Designing an antibody Fv against GlcG protein

The target is GlcG protein: MQTTLNLGEAEARLAIDACVHALKTRGKAGVVAVGDSHGELLALWRTDGCALPPIVIAQNKVYTAARVRGPSGDLGRAAQIDGSDVHYHGDARYVGWDGGAPVIYNGQCIGAVAVSGLSGVEDLEIAHIGITAILNSLDA

The starting Fv, with its heavy chain (HC) and light chain (LC) each numbered sequentially: VH: EVQLQQSGAELVKPGASVKLSCTASGFKKPYRNMHWVKQRPEQGLEWIGRIFTLLDESKYDPKFQGKATITADTSSNTAYLQLSSLTSEDTAVYYCARLYGDSYWGQGTTLTVSS VL: DIVLTQSQKFMSTSVGDRVSVTCKASQNVYFDLAWYQQKPGQSPKALIYSATQRASGVPDRFTGSGSGTDFTLTISNVQSEDLAEYFCQQDYSYPYTFGGGTKLEIK

This is the structural model for those sequences.
């Protein structure tokens, strides 16, 4: 029998608020997703002016980051290097694009945050702002 | 005002043990992690380890396993660093710290190991 | 263990100048890097966390940049009170590690 730590709704709200504030301050539109340690959805926020594909993509970035315990873009880079395909997992929820990252607390993945709708670099940067808000709240 | 208050300076002989303390006050939430850091002029800052109070779990740099023991008393909001089998290499300033975000550091405890 | 290298041990500058302190990690730490200031006789104080996020109460003349393995702390409009040693620290994986430090002298 094991016990694990997971993000709750309070942590998810903090990440959403921080990421959405960053999007608005930069004059950008996007989708922010927060998931638990298994990559299951806790919160989703779509700003006005965002295209539709990011809605699913942000959720898949959270799923991927939590399951692989690393940035979602690392999965895609690895597939390109070895000539494989992210779809070989047999799970359509995996995605190989940057913008999702795990929340690592005391060396363990307790959830994930992702952004979609911008470049992969900027998506990931904003996701880390959300992760920072969560981690700061846990030890503040 | 938030504060980490450390125990006073120690002068001890080689081979002895010492237990340093760090008490947190003024924080909105009880600490969950307390870190211990060693500082020597030529060696810089070295992370010793941390206690995670929710699970009563300690994690150490391998260099300090067997040397350091980190414990906590959550009822008094106090963390402890015990150092055993002291040598001259243990002469240093020891800090307790909450390391993420704004971070908070104690004032430091000077330990001198001398015959 | 992740080694953080601050290649400049000492730097000298003048009030009003711009100075950059560098930190190189031996492996990818993504954004999990902090910068600390330690003034003579004092405990360390956080300046930057998560590579780019300024800690509360830190003047905006302190900025952090970089990700992955190469990180920079930039101090613009240096003030006399910036006389200190500056350390980077990674919190990506255990054991947490610190850079060797850079001492900033102000003339």

Every structure and binding outcome here comes from computation, and none has been measured.

Design 1. Does the HC F52Y variant enhance binding of the Fv to the target?

Prediction: No, binding is essentially unaltered, and the starting Fv remains the working design. HC Phe52, in CDR-H2, rests against target Leu5, Tyr105 and Asn106. Tyrosine keeps the last two contacts but loses Leu5, while nearby bonds to target Asp139 rearrange. The added hydroxyl seems to bring no net benefit.

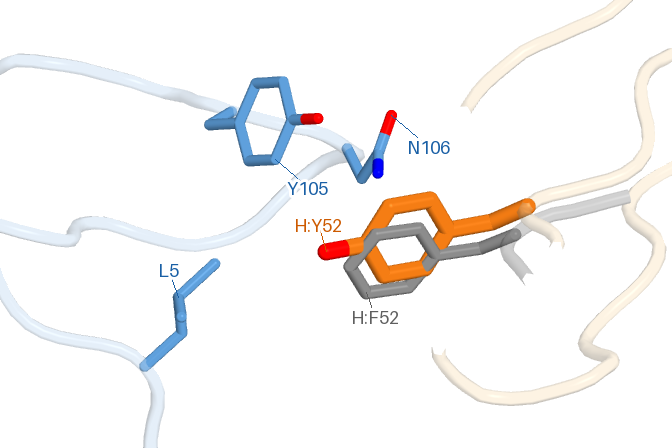
HC F52Y beside target Leu5, Tyr105 and Asn106, with the old side chain gray, the new one orange and target residues blue. The close-ups each come from a single predicted structure, whose polar contacts are dashed; some don't hold up in repeat predictions, and the text doesn't count them.

Design 2. True or false: with HC K29V, R98L and Y100L, the Fv no longer binds as well as the working design.

Prediction: True, it binds far less well. In the working design's CDR-H3, HC Arg98 hydrogen-bonds to the backbone of target Asp139, and HC Tyr100 lies against target Leu135 and Asn136. HC Lys29, in CDR-H1, only grazes the target. The variant cannot be placed reliably, so its contacts are unknown. A leucine side chain cannot replace the arginine's hydrogen bond, which may be part of the cost.

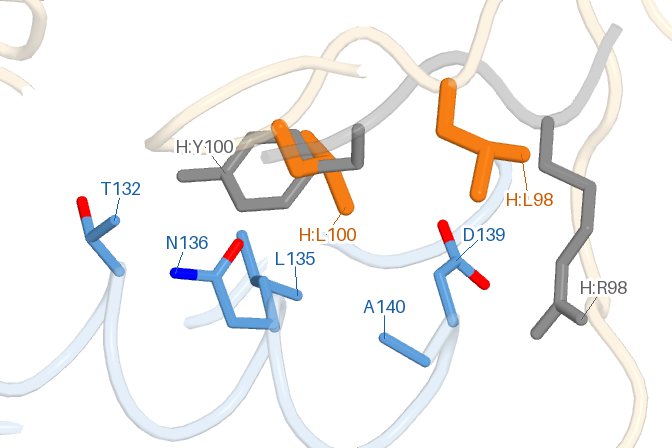
HC Y100L and R98L with target Thr132, Leu135, Asn136, Asp139 and Ala140.

Design 3. Does combining HC N33D with LC F31M strengthen or weaken the complex?

Prediction: It weakens it greatly. HC Asn33, in CDR-H1, hydrogen-bonds to target Tyr105, Asn106 and Asp139, while LC Phe31, in CDR-L1, covers target Leu124 and His128. No dependable model of the new complex emerges. Aspartate lacks the amide's hydrogen-bond donor and would put negative charge beside target Asp139, a plausible penalty, though losing the aromatic ring could also matter.

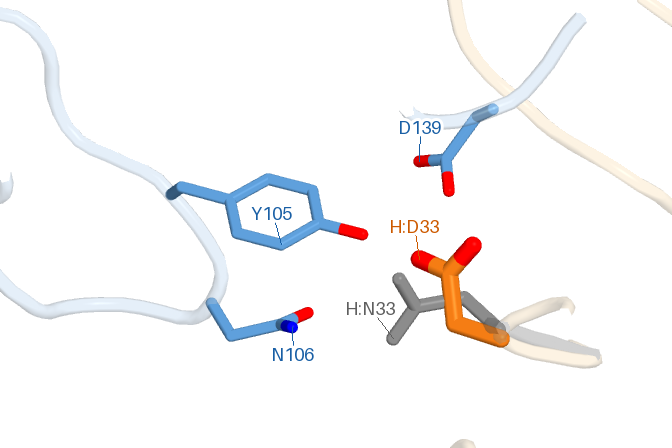
HC N33D laid onto the earlier design's pose, with target Tyr105, Asn106 and Asp139.

Design 4. How is binding affected by LC Y30L?

Prediction: Positively, and this becomes the working design. LC Tyr30, in CDR-L1, touches target Pro71 and hydrogen-bonds to target Asp74. Leucine gives up that bond but reaches both Pro71 and Pro102 of the target, suggesting that a compact, nonpolar side chain suits these proline rings. Elsewhere, HC Leu55 now meets target Thr3, LC Ser50 hydrogen-bonds to target His128, and the LC Tyr92 backbone bonds to target Arg69.

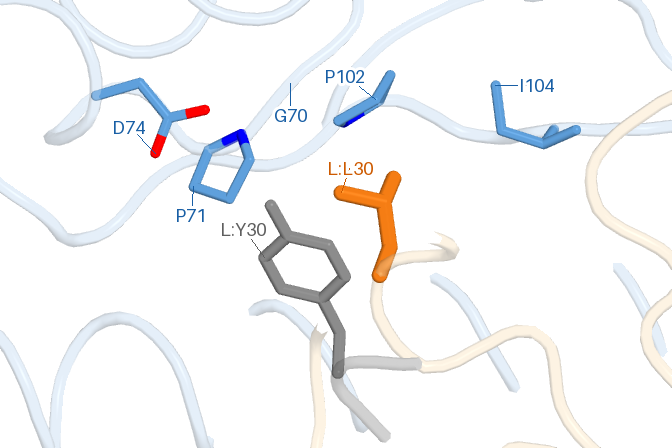
LC Y30L with target Gly70, Pro71, Asp74, Pro102 and Ile104.

Design 5. Would a variant with HC L55Y, LC Y49F and LC Y92L be preferred over the working design?

Prediction: No, the working design binds far better. HC Leu55, in CDR-H2, contacts target Thr3, and framework residue LC Tyr49 hydrogen-bonds to target Asn136. LC Tyr92, in CDR-L3, bonds to target Arg69 and leans on target Ile104. Both LC mutations remove a hydroxyl and could cost hydrogen bonds, but the variant's placement is too uncertain to confirm this.

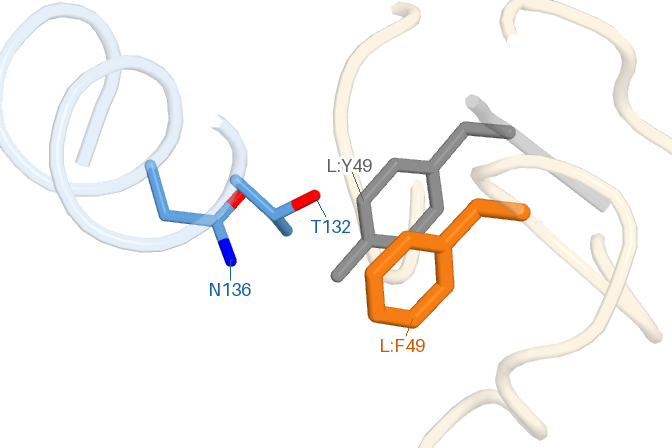
LC Y49F with target Thr132 and Asn136.

Design 6. Should the pairing of HC Y100I and LC Q53F be avoided?

Prediction: No, it boosts binding, and both mutations join the working design. At HC position 100, isoleucine trades the tyrosine's contacts with target Leu135 and Asn136 for target Tyr105 and Asp139. In CDR-L2, LC Gln53 only skims a target helix, whereas phenylalanine settles against its His128, Ile129 and Thr132. The broad ring plausibly covers that surface better, although the gain belongs to the pair.

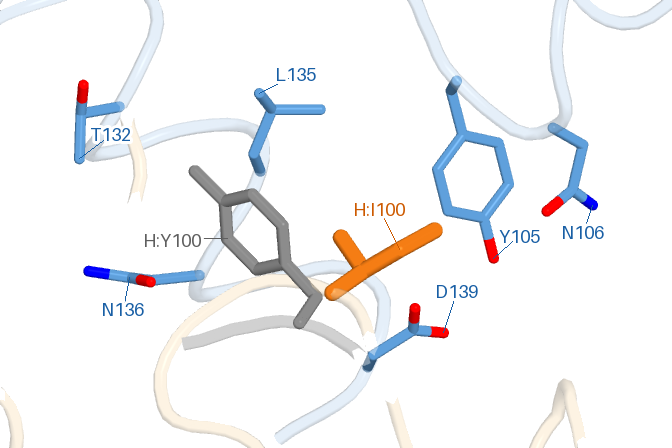
HC Y100I with target Tyr105, Asn106, Thr132, Leu135, Asn136 and Asp139.

Design 7. Does the variant with LC F31S and S50G enhance binding?

Prediction: No, it reduces binding sharply. LC Phe31 sits against target His128, and LC Ser50, in CDR-L2, hydrogen-bonds to target His128 and Thr132. The variant has no trustworthy bound structure. Removing a ring and a bonding hydroxyl together probably loosens the hold on this helix.

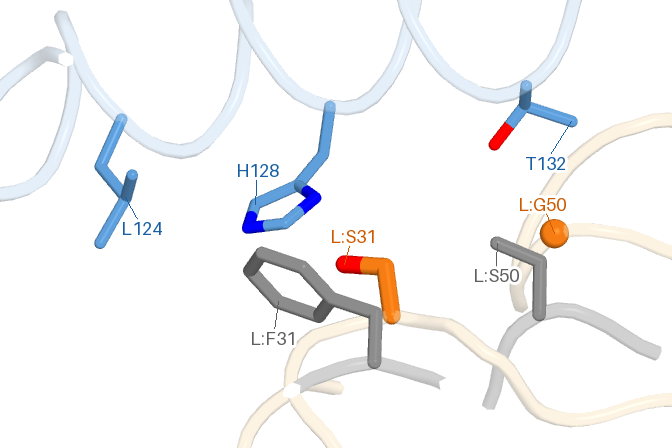
LC F31S and S50G with target Leu124, His128 and Thr132.

Design 8. True or false: with HC G101K, the Fv no longer binds as well as the working design.

Prediction: True, it binds much less well. HC Gly101, in CDR-H3, makes only faint contact with target Asn136. Lysine presses against that residue, but LC Ser50 loses hydrogen bonds to target His128 and Thr132, and HC Arg32 loses its packing against target Leu138. A long, charged side chain here appears to disturb the fit along the helix.

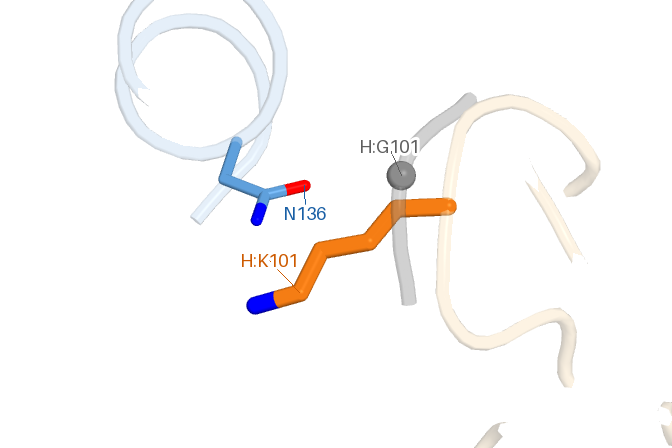
HC G101K with target Asn136.

Design 9. Do LC L30Y and F53Y together strengthen or weaken the complex?

Prediction: They weaken it severely. LC Leu30 contacts target Pro71 and Pro102, and LC Phe53 covers target His128, Ile129 and Thr132. Where the two tyrosines would sit is unresolved. The first mutation undoes the favorable change of design 4, and the second adds a hydroxyl that may fit poorly against the helix.

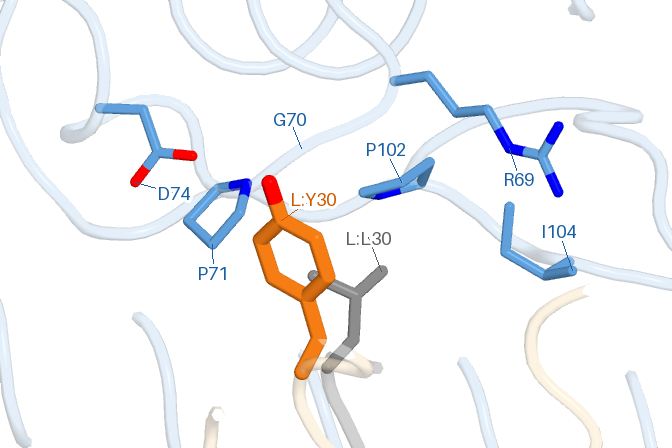
LC L30Y laid onto the earlier design's pose, with target residues including Pro71, Asp74 and Pro102.

Design 10. How is binding affected by HC I100A, HC D102S and LC F31V?

Prediction: Very negatively. HC Ile100 contacts target Tyr105 and Asp139, its CDR-H3 neighbor HC Asp102 brushes target Asn136, and LC Phe31 meets target His128. The variant cannot be positioned with confidence. Alanine and valine are smaller than the residues they replace, so lost packing is a reasonable guess.

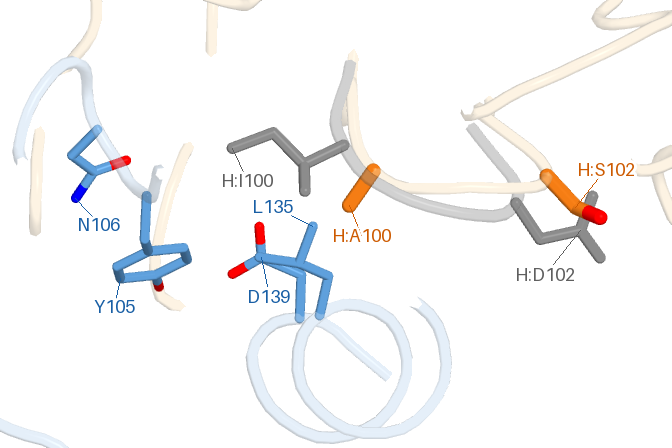
HC I100A and D102S laid onto the earlier design's pose, with target Tyr105, Asn106, Leu135 and Asp139.

Design 11. Would a variant with HC I100Y, LC F53Q and LC Y94F be preferred for engaging the target?

Prediction: No, it binds about as well as the working design, which stays. HC Tyr100 returns to target Leu135 and Asn136, LC Gln53 keeps only target Thr132, and LC Tyr49 stops packing there. In CDR-L3, LC Phe94 contacts target Asn106 as the tyrosine does. Undoing design 6 might be expected to hurt, so LC Y94F may compensate, but the contacts do not show how.

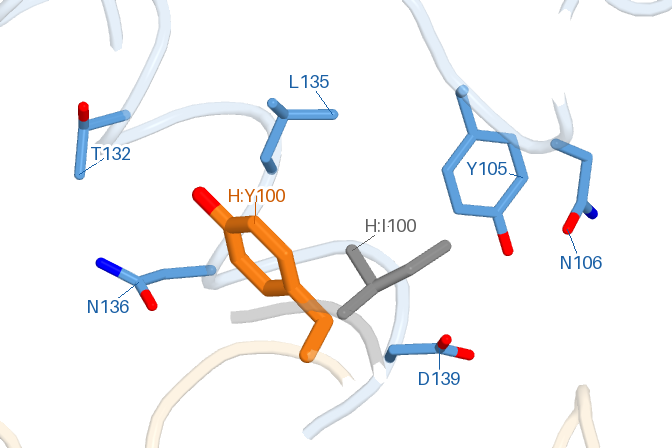
HC I100Y with target Tyr105, Asn106, Thr132, Leu135, Asn136 and Asp139.

Design 12. Should the combination of LC F31K, F53Y and Y92D be avoided?

Prediction: Yes, binding drops steeply. LC Phe31 and Phe53 both lie against target His128, while LC Tyr92 engages target Arg69 and Ile104. The new contacts cannot be reliably modelled. Charged groups are costly to bury, so putting them in place of two packed rings may explain the drop. LC F53Y again comes with other mutations, leaving its own effect unknown.

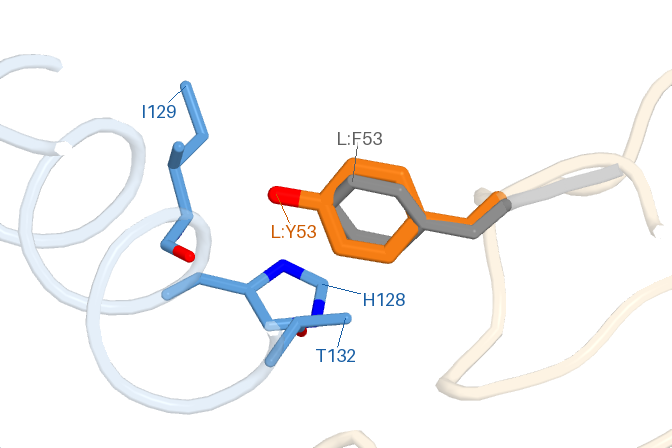
LC F53Y laid onto the earlier design's pose, with target His128, Ile129 and Thr132.

Design 13. Does the HC K28T variant enhance binding?

Prediction: No, it reduces binding, and the working design is unchanged. Neither lysine nor threonine at this CDR-H1 position makes a lasting contact with the target, so the contacts do not explain the result.

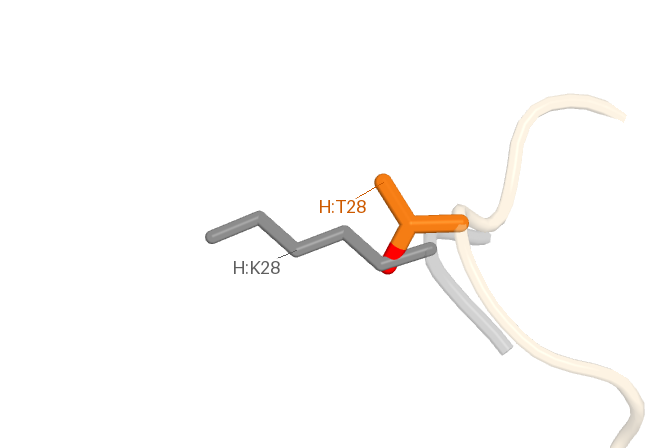
HC K28T, with no target residue near enough to draw.

Design 14. True or false: with HC K28T, HC D102E and LC N28K, the Fv no longer binds as well as the working design.

Prediction: False, it binds better, and all three mutations are carried forward. LC Asn28, in CDR-L1, scarcely reaches target Pro71 and Asp74, whereas the longer, positive lysine forms a salt bridge with that aspartate. HC Glu102 turns a glancing contact with target Asn136 into a hydrogen bond from its own backbone, and LC Asp32 gains contact with target Ile104. HC Thr28 still has no steady partner. Since it is unfavorable alone, the gain probably comes from one or both of the other mutations.

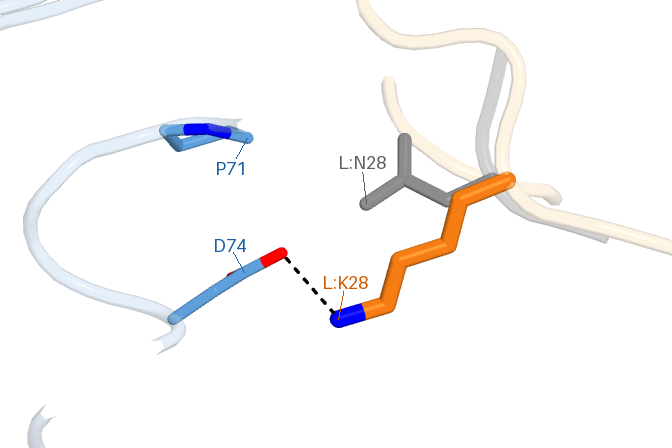
LC N28K with target Pro71 and Asp74.

Design 15. Do HC N33V, LC Y92D and LC Y96W strengthen or weaken the complex?

Prediction: They weaken it greatly. HC Asn33 hydrogen-bonds to target Tyr105 and Asn106, LC Tyr92 holds target Arg69 and Ile104, and LC Tyr96, in CDR-L3, lightly touches target Asn106 and Gly107. With no credible structure for the variant, the causes are conjecture: valine lacks the bonding amide, aspartate lacks the ring, and tryptophan may crowd the target loop.

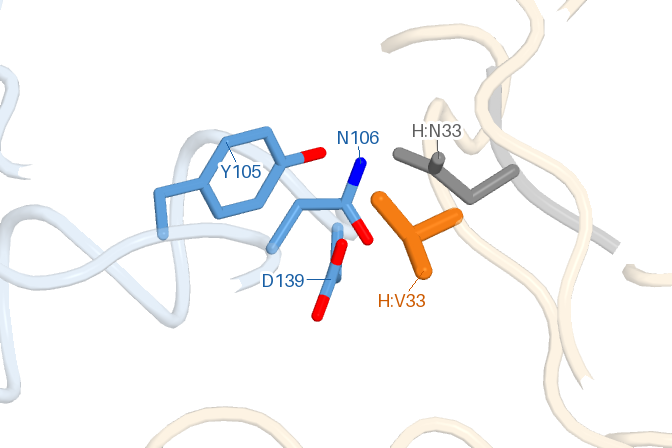
HC N33V with target Tyr105, Asn106 and Asp139.

Design 16. How is binding affected by HC G101A, LC Y49M and LC S50D?

Prediction: Negatively, by a wide margin. LC Tyr49 lies against target Thr132 and Asn136 and hydrogen-bonds to the latter, while methionine holds neither. LC Asp50 keeps the serine's backbone bond to target His128 and its bond to target Thr132, but loses the other His128 bond and the packing against Thr132. HC Ala101 sits more firmly against target Asn136 than glycine does, and LC Leu30 gains target Gly70. The losses along the helix seem to outweigh these additions.

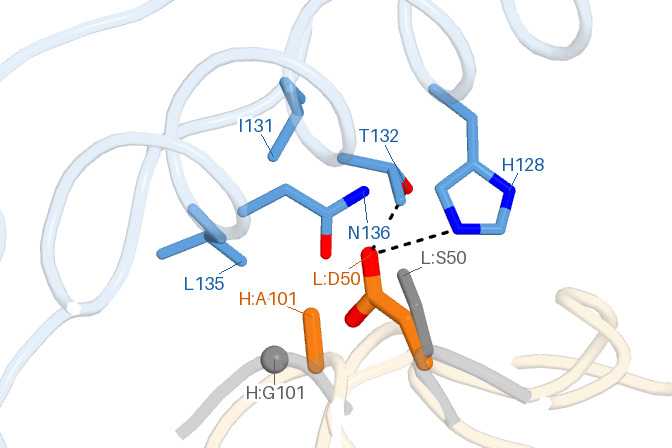
LC S50D and HC G101A with target His128, Ile131, Thr132, Leu135 and Asn136.

Design 17. Would a variant with HC R98P, LC K28E and LC T52I be preferred over the working design?

Prediction: No, the working design binds far better. HC Pro98 loses the arginine's hold on target Asp139. LC Glu28 loses the salt bridge to target Asp74, which probably repels it. In CDR-L2, LC Ile52 makes fuller contact with target His128 than threonine does. Among other shifts, LC Asp32 leaves target Ile104 and LC Tyr94 loses its bond to the target Asn106 backbone. The lost polar contacts likely matter more than the new packing.

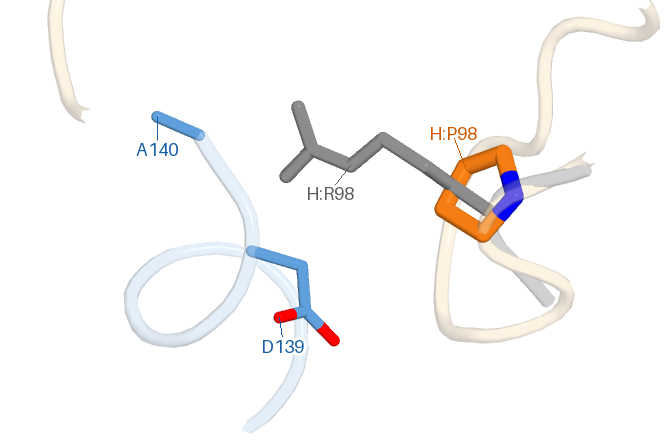
HC R98P with target Asp139 and Ala140.

The best overall is design 14, which is predicted to bind far better than the start and has a confidently modelled interface. It carries HC K28T, Y100I and D102E with LC N28K, Y30L and Q53F.

Its sequence is: VH: EVQLQQSGAELVKPGASVKLSCTASGFTKPYRNMHWVKQRPEQGLEWIGRIFTLLDESKYDPKFQGKATITADTSSNTAYLQLSSLTSEDTAVYYCARLIGESYWGQGTTLTVSS VL: DIVLTQSQKFMSTSVGDRVSVTCKASQKVLFDLAWYQQKPGQSPKALIYSATFRASGVPDRFTGSGSGTDFTLTISNVQSEDLAEYFCQQDYSYPYTFGGGTKLEIK

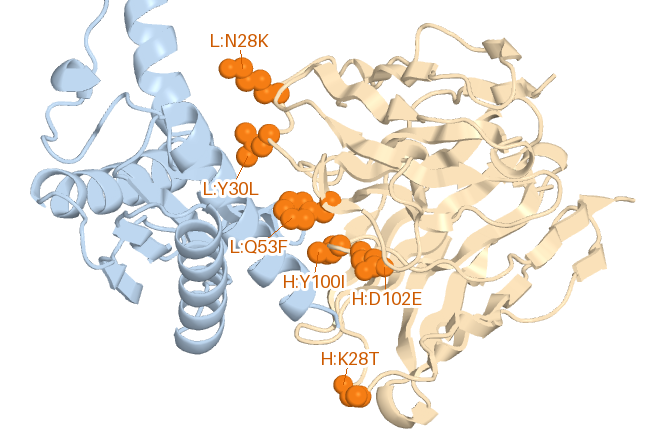
The whole final complex, with the target pale blue, the Fv pale orange and side chains that differ from the start as orange spheres.

Along the target helix from His128 to Asn136, the predictions favor aromatic rings at LC 31, 49 and 53 around a small, hydrogen-bonding LC Ser50, with HC Glu102 adding a backbone bond. They favor nonpolar leucine at LC 30 against target Pro71 and Pro102, and a positive side chain at LC 28 near target Asp74. Around target Tyr105, Asn106 and Asp139, the best model uses the hydrogen-bond donors HC Asn33 and Arg98, nonpolar HC Ile100, and rings at HC 52 and LC 94, where either phenylalanine or tyrosine appears acceptable. LC Tyr92 spans target Arg69 and Ile104.

The predictions disfavor lysine in place of HC Gly101, and HC K28T on its own. They also disfavor combinations that strip the rings from LC 31, 49 or 92, remove the donors at HC 33 or 98, or put acidic residues at LC 28 or 50. Most of these preferences come from mutations made together, so they are less certain for any single position.